Biochemist: Which surface of the target does this nanobody cover? The target is a bacterial protein containing a HicB-like antitoxin domain.

Target sequence: MKTKLKMIYWKGERFWVGKLIEHPEIMTQGETLEELEENMKDAYMLMTMEDVPEKHKVKELTIPVLKEKTLLKG

Starting nanobody: EVQLVESGGGLVQPGGSLTLSCAASGSTSSIYIMAWYRQAPGKKRELVAGISGRLVAVYMDSVKGRFTISRDNAKNSVYLQMNSLRAEDTAVYYCAAGEKGAPRYFYWGQGTLVTVSS

The two are predicted to dock like this:
């Protein structure tokens, strides 16, 4: 259904910072985890648009949200 | 319909700086992402830098630390500040714009030539 990518992320002093494992050149930040997730979706789209074939499908990303404990996803 | 007009290209010496500008006009309310691409002779077009409507920016590795993309959403304009220019930066630079969630950019400018040469 969706293309799944792995983001490693951590809290800086004021911002959450994220980096995609599959695309380590793609790194961004956000004031909240939700903002970081949206920013990462933007960054991924910007970095990969040329690489898609003329025929392609579009998927929404699901990115895990972690704080100080593991979140469960269904 | 959206039109993109690039400006700021020219001849510059290695190590020099140049600012490219791209202004969008027409039905601009649908534009979410804007980017600079470049194409050198005999090479495929490649992304240089891109920026979203939320001001998230990305850069190709060879320009990180030297180029800065910025955007003025009120003017529907995107800028590329290019510093520490090298001969390999010589190319036609194209402005591109697209909608949120679109798989490709729908609008392209006609290009502006940047030549980095002694």

Structural biologist: The modelled site is mainly a helix, from E35 to M47, that is polar and acidic at first and then turns hydrophobic. It also takes in the following loop, out to V58, and T28 on a strand. All structures and outcomes here come from computation, with nothing measured at the bench. Residues are numbered sequentially along each chain, without an antibody numbering scheme.

Biochemist: What does I33L, in the binder's CDR1, do?

Structural biologist: I33L is predicted to improve binding. The starting nanobody cannot be placed reliably on the target, whereas this variant docks with L33 against target M45 and L46. Both side chains are hydrophobic and equal in size, so the gain probably comes from shape, as leucine branches farther from the backbone. This becomes the parent sequence.

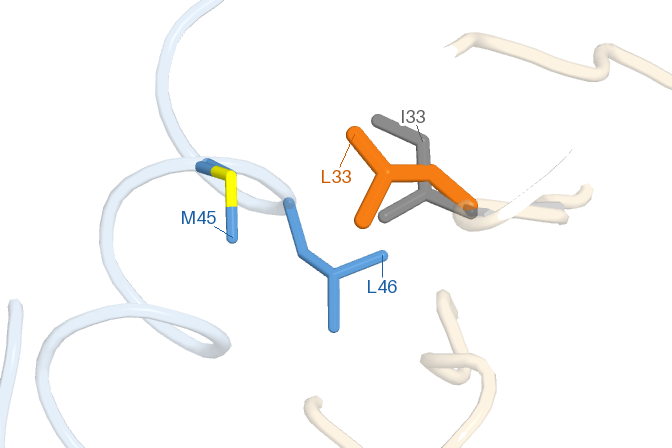
I33L is shown with the old binder overlaid on the new pose, the old side chain gray, the new one orange, and target M45 and L46 blue. The close-ups each come from a single predicted structure, whose polar contacts are dashed; a bond that most other predictions lack is treated as absent in the text.

Biochemist: How about R54L and V58I in CDR2, with R104L and Y105L in CDR3?

Structural biologist: That variant is predicted to bind far worse, and it has no dependable pose. In the parent, binder R54 lies against target E38, hydrogen bonds to its backbone and to N39, and forms a salt bridge with D42. Leucine cannot make those polar links. Binder V58 rests on target A43, L46 and M47, while R104 and Y105 only graze E50. Losing R54 is a plausible cause, but the mutations are not separated.

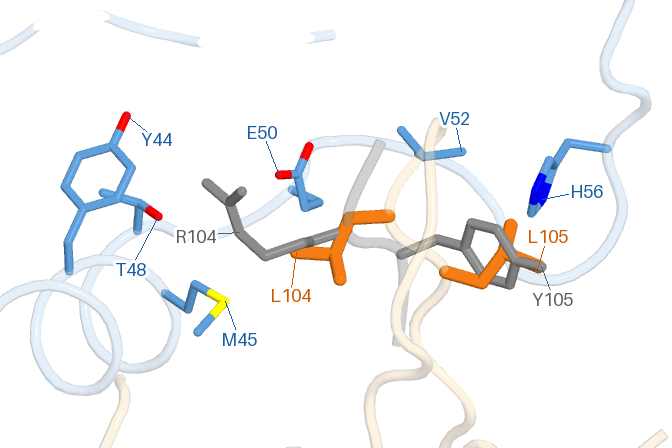
R104L and Y105L are overlaid on the parent's pose near target M45, T48 and E50.

Biochemist: And S52T paired with R54L?

Structural biologist: Computed binding goes down sharply, and no clear placement remains. Both CDR2 residues normally engage target D42, S52 through a hydrogen bond. Threonine keeps a hydroxyl, but its extra methyl might crowd the site just as leucine removes the complementary charge.

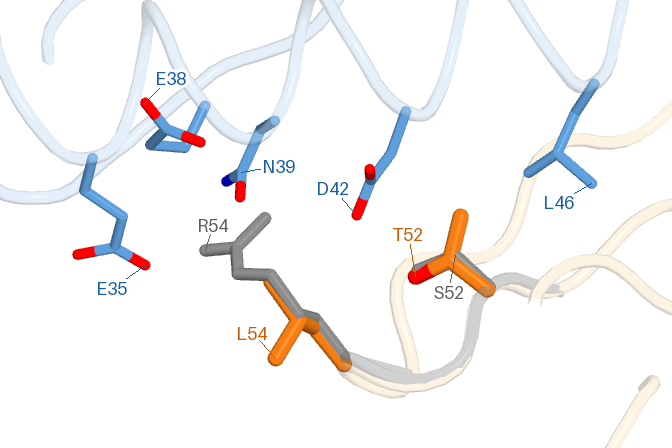
R54L and S52T are overlaid on the parent's pose beside target E38, N39 and D42.

Biochemist: What happens with G50D in CDR2 and P103A in CDR3?

Structural biologist: The pair is computed to be strongly unfavorable, leaving the pose uncertain. Binder G50 only brushes target L46, and P103 only brushes E50, so lost contacts explain little. An aspartate may be unwelcome beside a leucine on an already acidic surface.

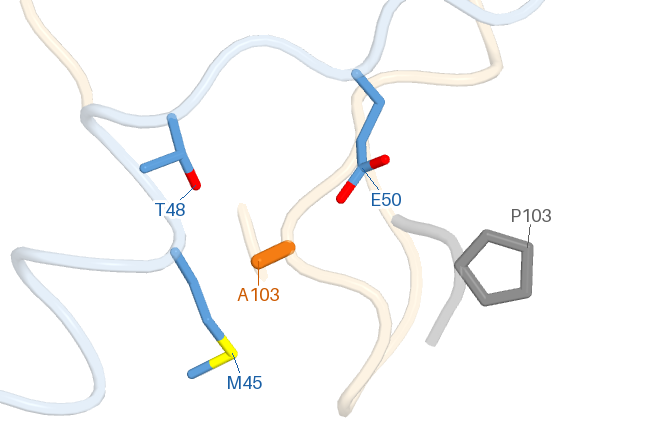
P103A is superimposed on the parent's pose with target M45, T48 and E50.

Biochemist: Suppose G50T is combined with R54L.

Structural biologist: That is predicted to be very harmful, with no settled docking. Threonine adds bulk near target L46, and leucine gives up the bonds to target E38, N39 and D42. Either could be responsible.

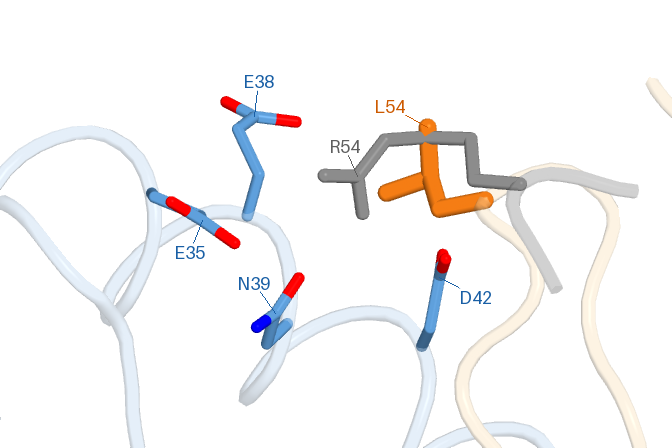
R54L is superimposed on the parent's pose with target E35, E38, N39 and D42.

Biochemist: What about V56Q alone, in CDR2?

Structural biologist: V56Q is predicted to impair binding. Like valine, the glutamine sits against target N39 and D42, and it adds hydrogen bonds to T28 and N39. The contacts therefore don't explain the decline. Perhaps the new bonds fail to repay the cost of immobilizing a flexible side chain and stripping away its water.

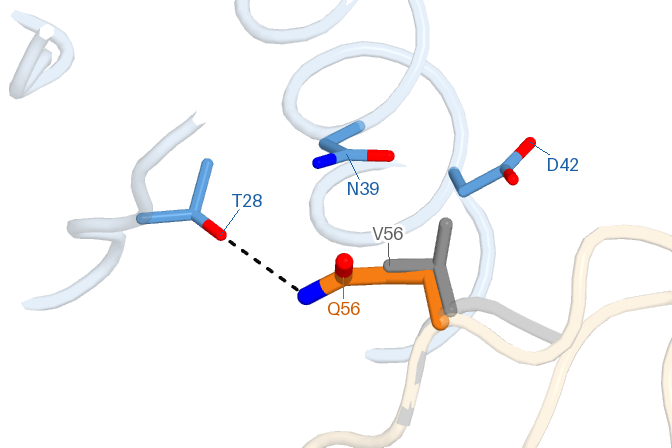
V56Q is shown with target T28, N39 and D42.

Biochemist: How do Y32F, L33V, S52D and P103I fare together?

Structural biologist: They are predicted to bind much worse, and the model finds no convincing arrangement. Binder Y32, in CDR1, and S52 both hydrogen bond to target D42. Phenylalanine removes one donor, and aspartate replaces the other with a charge likely to repel D42. Valine also shortens the reach toward target M45 and L46, while P103 has little contact to lose. The blame cannot be divided.

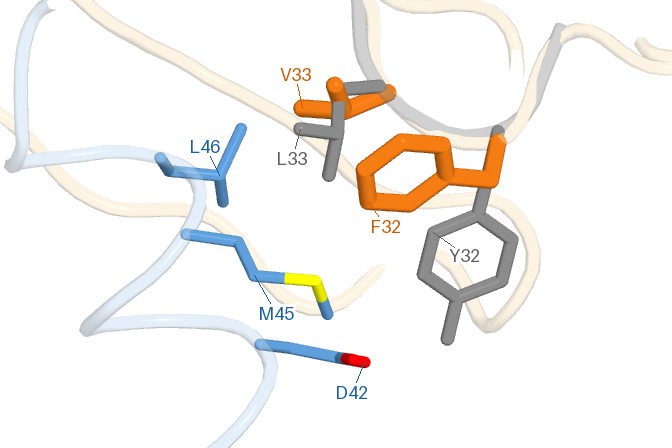
L33V and Y32F are overlaid on the parent's pose beside target D42, M45 and L46.

Biochemist: And G50R by itself?

Structural biologist: Computed binding goes down with G50R. Glycine's faint contact with target L46 gives way to an unresolved pose. Although a positive charge might seem to suit an acidic target, this spot has a hydrophobic neighbor and may offer little room. The parent sequence still carries only I33L.

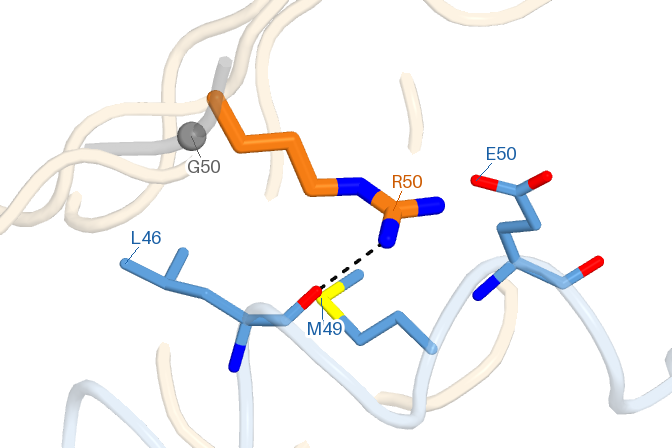
G50R is shown with target L46, M49 and E50.

Biochemist: What do K100Y and P103Y do in CDR3?

Structural biologist: They are predicted to bind far better, and both join the parent sequence. Binder Y100 lies on target M45, as the lysine does. Where proline only skims target E50, Y103 rests against it, makes a backbone-to-backbone hydrogen bond with it, and reaches target H56 for both packing and a hydrogen bond. Binder R104 now also meets target H56, and binder W108 meets D51. A wider grip on the target's loop probably helps, though neither tyrosine can take sole credit.

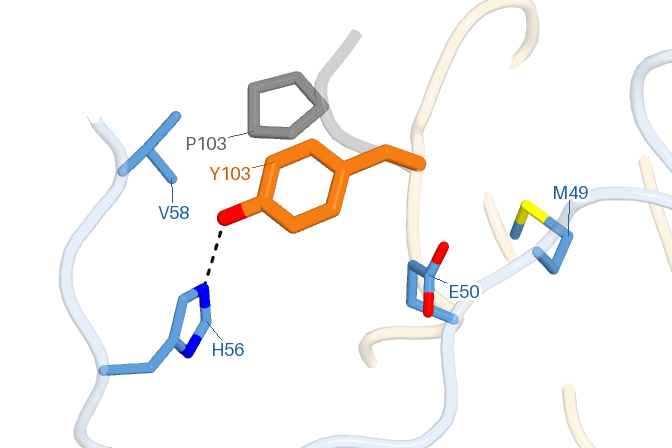
P103Y is shown with target M49, E50, H56 and V58.

Biochemist: From there, what about S52G, Y100F, G101S and A102V?

Structural biologist: This set is predicted to impair binding severely, with no trustworthy pose. Glycine removes the S52 hydroxyl that bonds to target D42, and phenylalanine alters the residue lying on M45. Binder G101 and A102 make only glancing contact with target M45 and M49, respectively, but larger residues there might reshape CDR3.

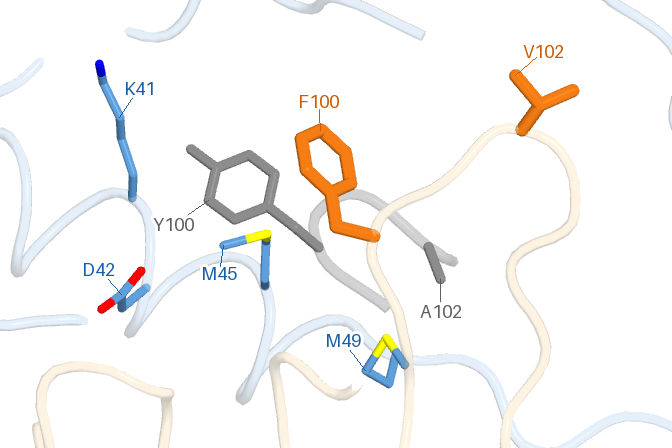
Y100F and A102V are overlaid on the parent's pose near target K41, D42, M45 and M49.

Biochemist: And Y32V with Y100L?

Structural biologist: Computed binding falls a long way, and the docking becomes uncertain. Valine cannot reproduce the hydrogen bond from binder Y32 to target D42, and leucine may cover target M45 less well than Y100 does. Hydrophobic character alone seems insufficient for this pair of positions.

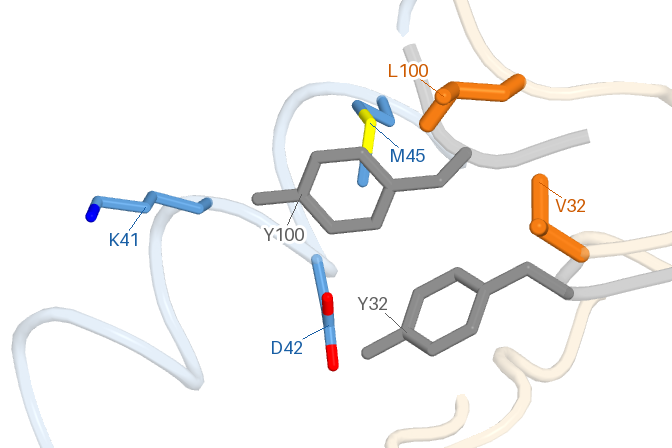
Y100L and Y32V are shown with target K41, D42 and M45.

Biochemist: What is the result of L33F, R54Y, Y100H and Y105F?

Structural biologist: The variant is computed to be highly unfavorable, although it still docks. Binder F33 keeps leucine's contacts with target M45, L46 and M49 and adds D42, F105 stays on M49, and R104 gains E50. However, Y54 merely grazes target D42 in place of arginine's whole polar network, H100 has no lasting contact, and W108 leaves target D51. The extra packing apparently cannot offset those losses.

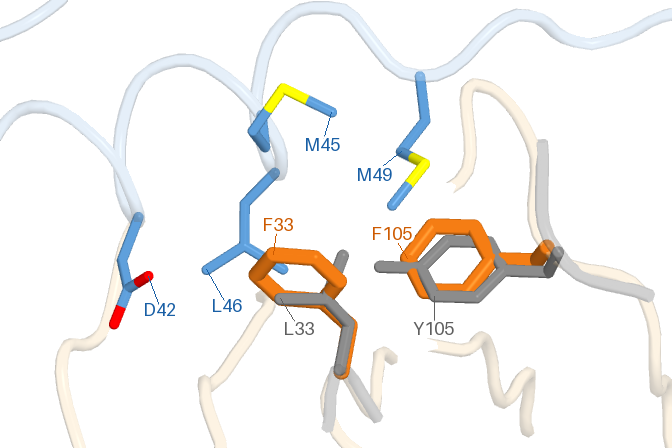
L33F and Y105F are shown with target D42, M45, L46 and M49.

Biochemist: How about V56H and A57P in CDR2, with G98A and F106P in CDR3?

Structural biologist: Together they are predicted to be helpful, and all four enter the parent sequence. Binder H56 retains valine's packing on target N39 and D42 and adds a hydrogen bond to T28. Binder A98 gains a light touch on target M49, while W108 loses D51. Positions 57 and 106 have no consistent target contact before or after, so the prolines may act by stiffening their loops. Since glutamine at 56 also reaches T28 yet is predicted to bind worse, that bond alone is an unlikely explanation.

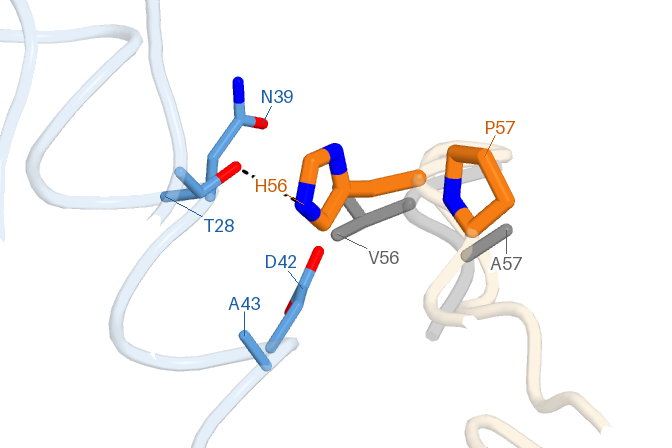
V56H and A57P are shown with target T28, N39, D42 and A43.

Biochemist: What does L33N do?

Structural biologist: L33N is predicted to be very harmful. The leucine nestles against target M45 and L46, and with asparagine no reliable pose emerges. The two have similar outlines, which suggests that a polar amide is poorly tolerated on this hydrophobic patch.

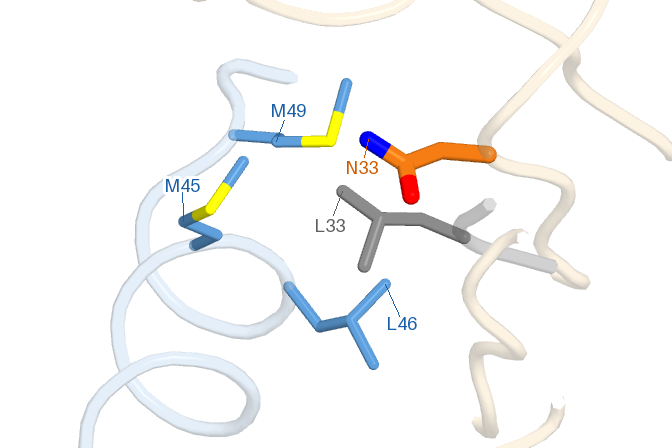
L33N is shown with target M45, L46 and M49.

Biochemist: And Y100F on its own?

Structural biologist: With Y100F, computed binding goes down steeply. The nanobody shifts, and the phenylalanine holds no stable contact where tyrosine lies on target M45. Only a hydroxyl is removed, and it has no modelled hydrogen bond to the target, so the contacts leave the reason open. Lysine also packs here, so a long side chain with a polar tip may suit the position.

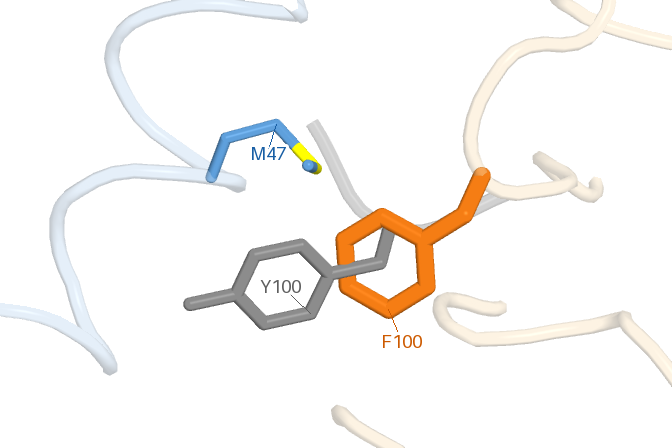
Y100F is shown with the old binder overlaid on the new pose and target M47 drawn.

Biochemist: What happens with G50W?

Structural biologist: G50W is predicted to bind far worse. Glycine just reaches target L46, and with tryptophan the nanobody has no well-defined placement. Every replacement tried here disrupts the pose, whatever its chemistry, which points to limited space or a need for glycine's flexibility. Only arginine and tryptophan are tested alone, however.

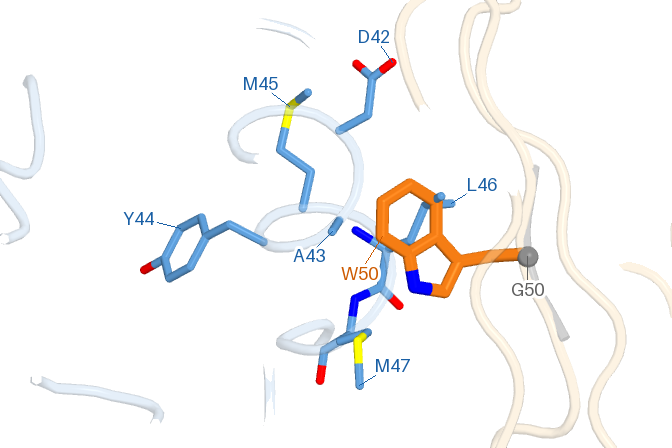
G50W is overlaid on the parent's pose beside target D42 through M47.

Biochemist: Which design comes out best overall?

Structural biologist: It carries I33L, V56H, A57P, G98A, K100Y, P103Y and F106P. It is predicted to bind far better than the start, with a confidently modelled interface.

Its sequence is: EVQLVESGGGLVQPGGSLTLSCAASGSTSSIYLMAWYRQAPGKKRELVAGISGRLHPVYMDSVKGRFTISRDNAKNSVYLQMNSLRAEDTAVYYCAAAEYGAYRYPYWGQGTLVTVSS

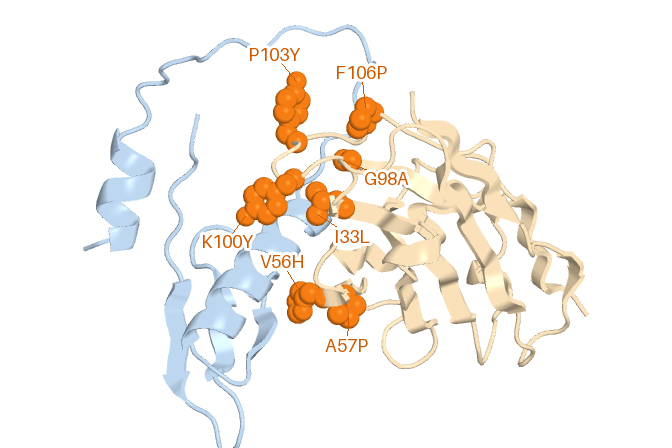
The whole final complex is shown with the target pale blue, the binder pale orange, and side chains that differ from the start as orange spheres.

Biochemist: So what does this target want from a binder?

Structural biologist: On the acidic part of the helix, the predictions favor hydrogen bond donors and a positive charge. Binder Y32, S52 and R54 converge on target D42, with R54 also engaging E38 and N39. Binder H56 packs alongside and reaches target T28.

On the hydrophobic part, they favor well-fitted nonpolar surfaces: leucine at binder position 33 against target M45 and L46, and tyrosine at 100 against M45. Binder V58 covers target A43, L46 and M47, with framework M60 on M47 and Y105 on nearby M49. Along the target's loop, binder Y103 holds target E50 and H56, R104 lies against target E54 and H56, and framework R45 forms a salt bridge with D51.

The predictions argue against asparagine or a return to isoleucine at binder position 33, a bulky residue at 50, glutamine at 56 and phenylalanine at 100. They also favor keeping Y32, S52 and R54 around target D42, although those residues are only ever changed alongside other mutations.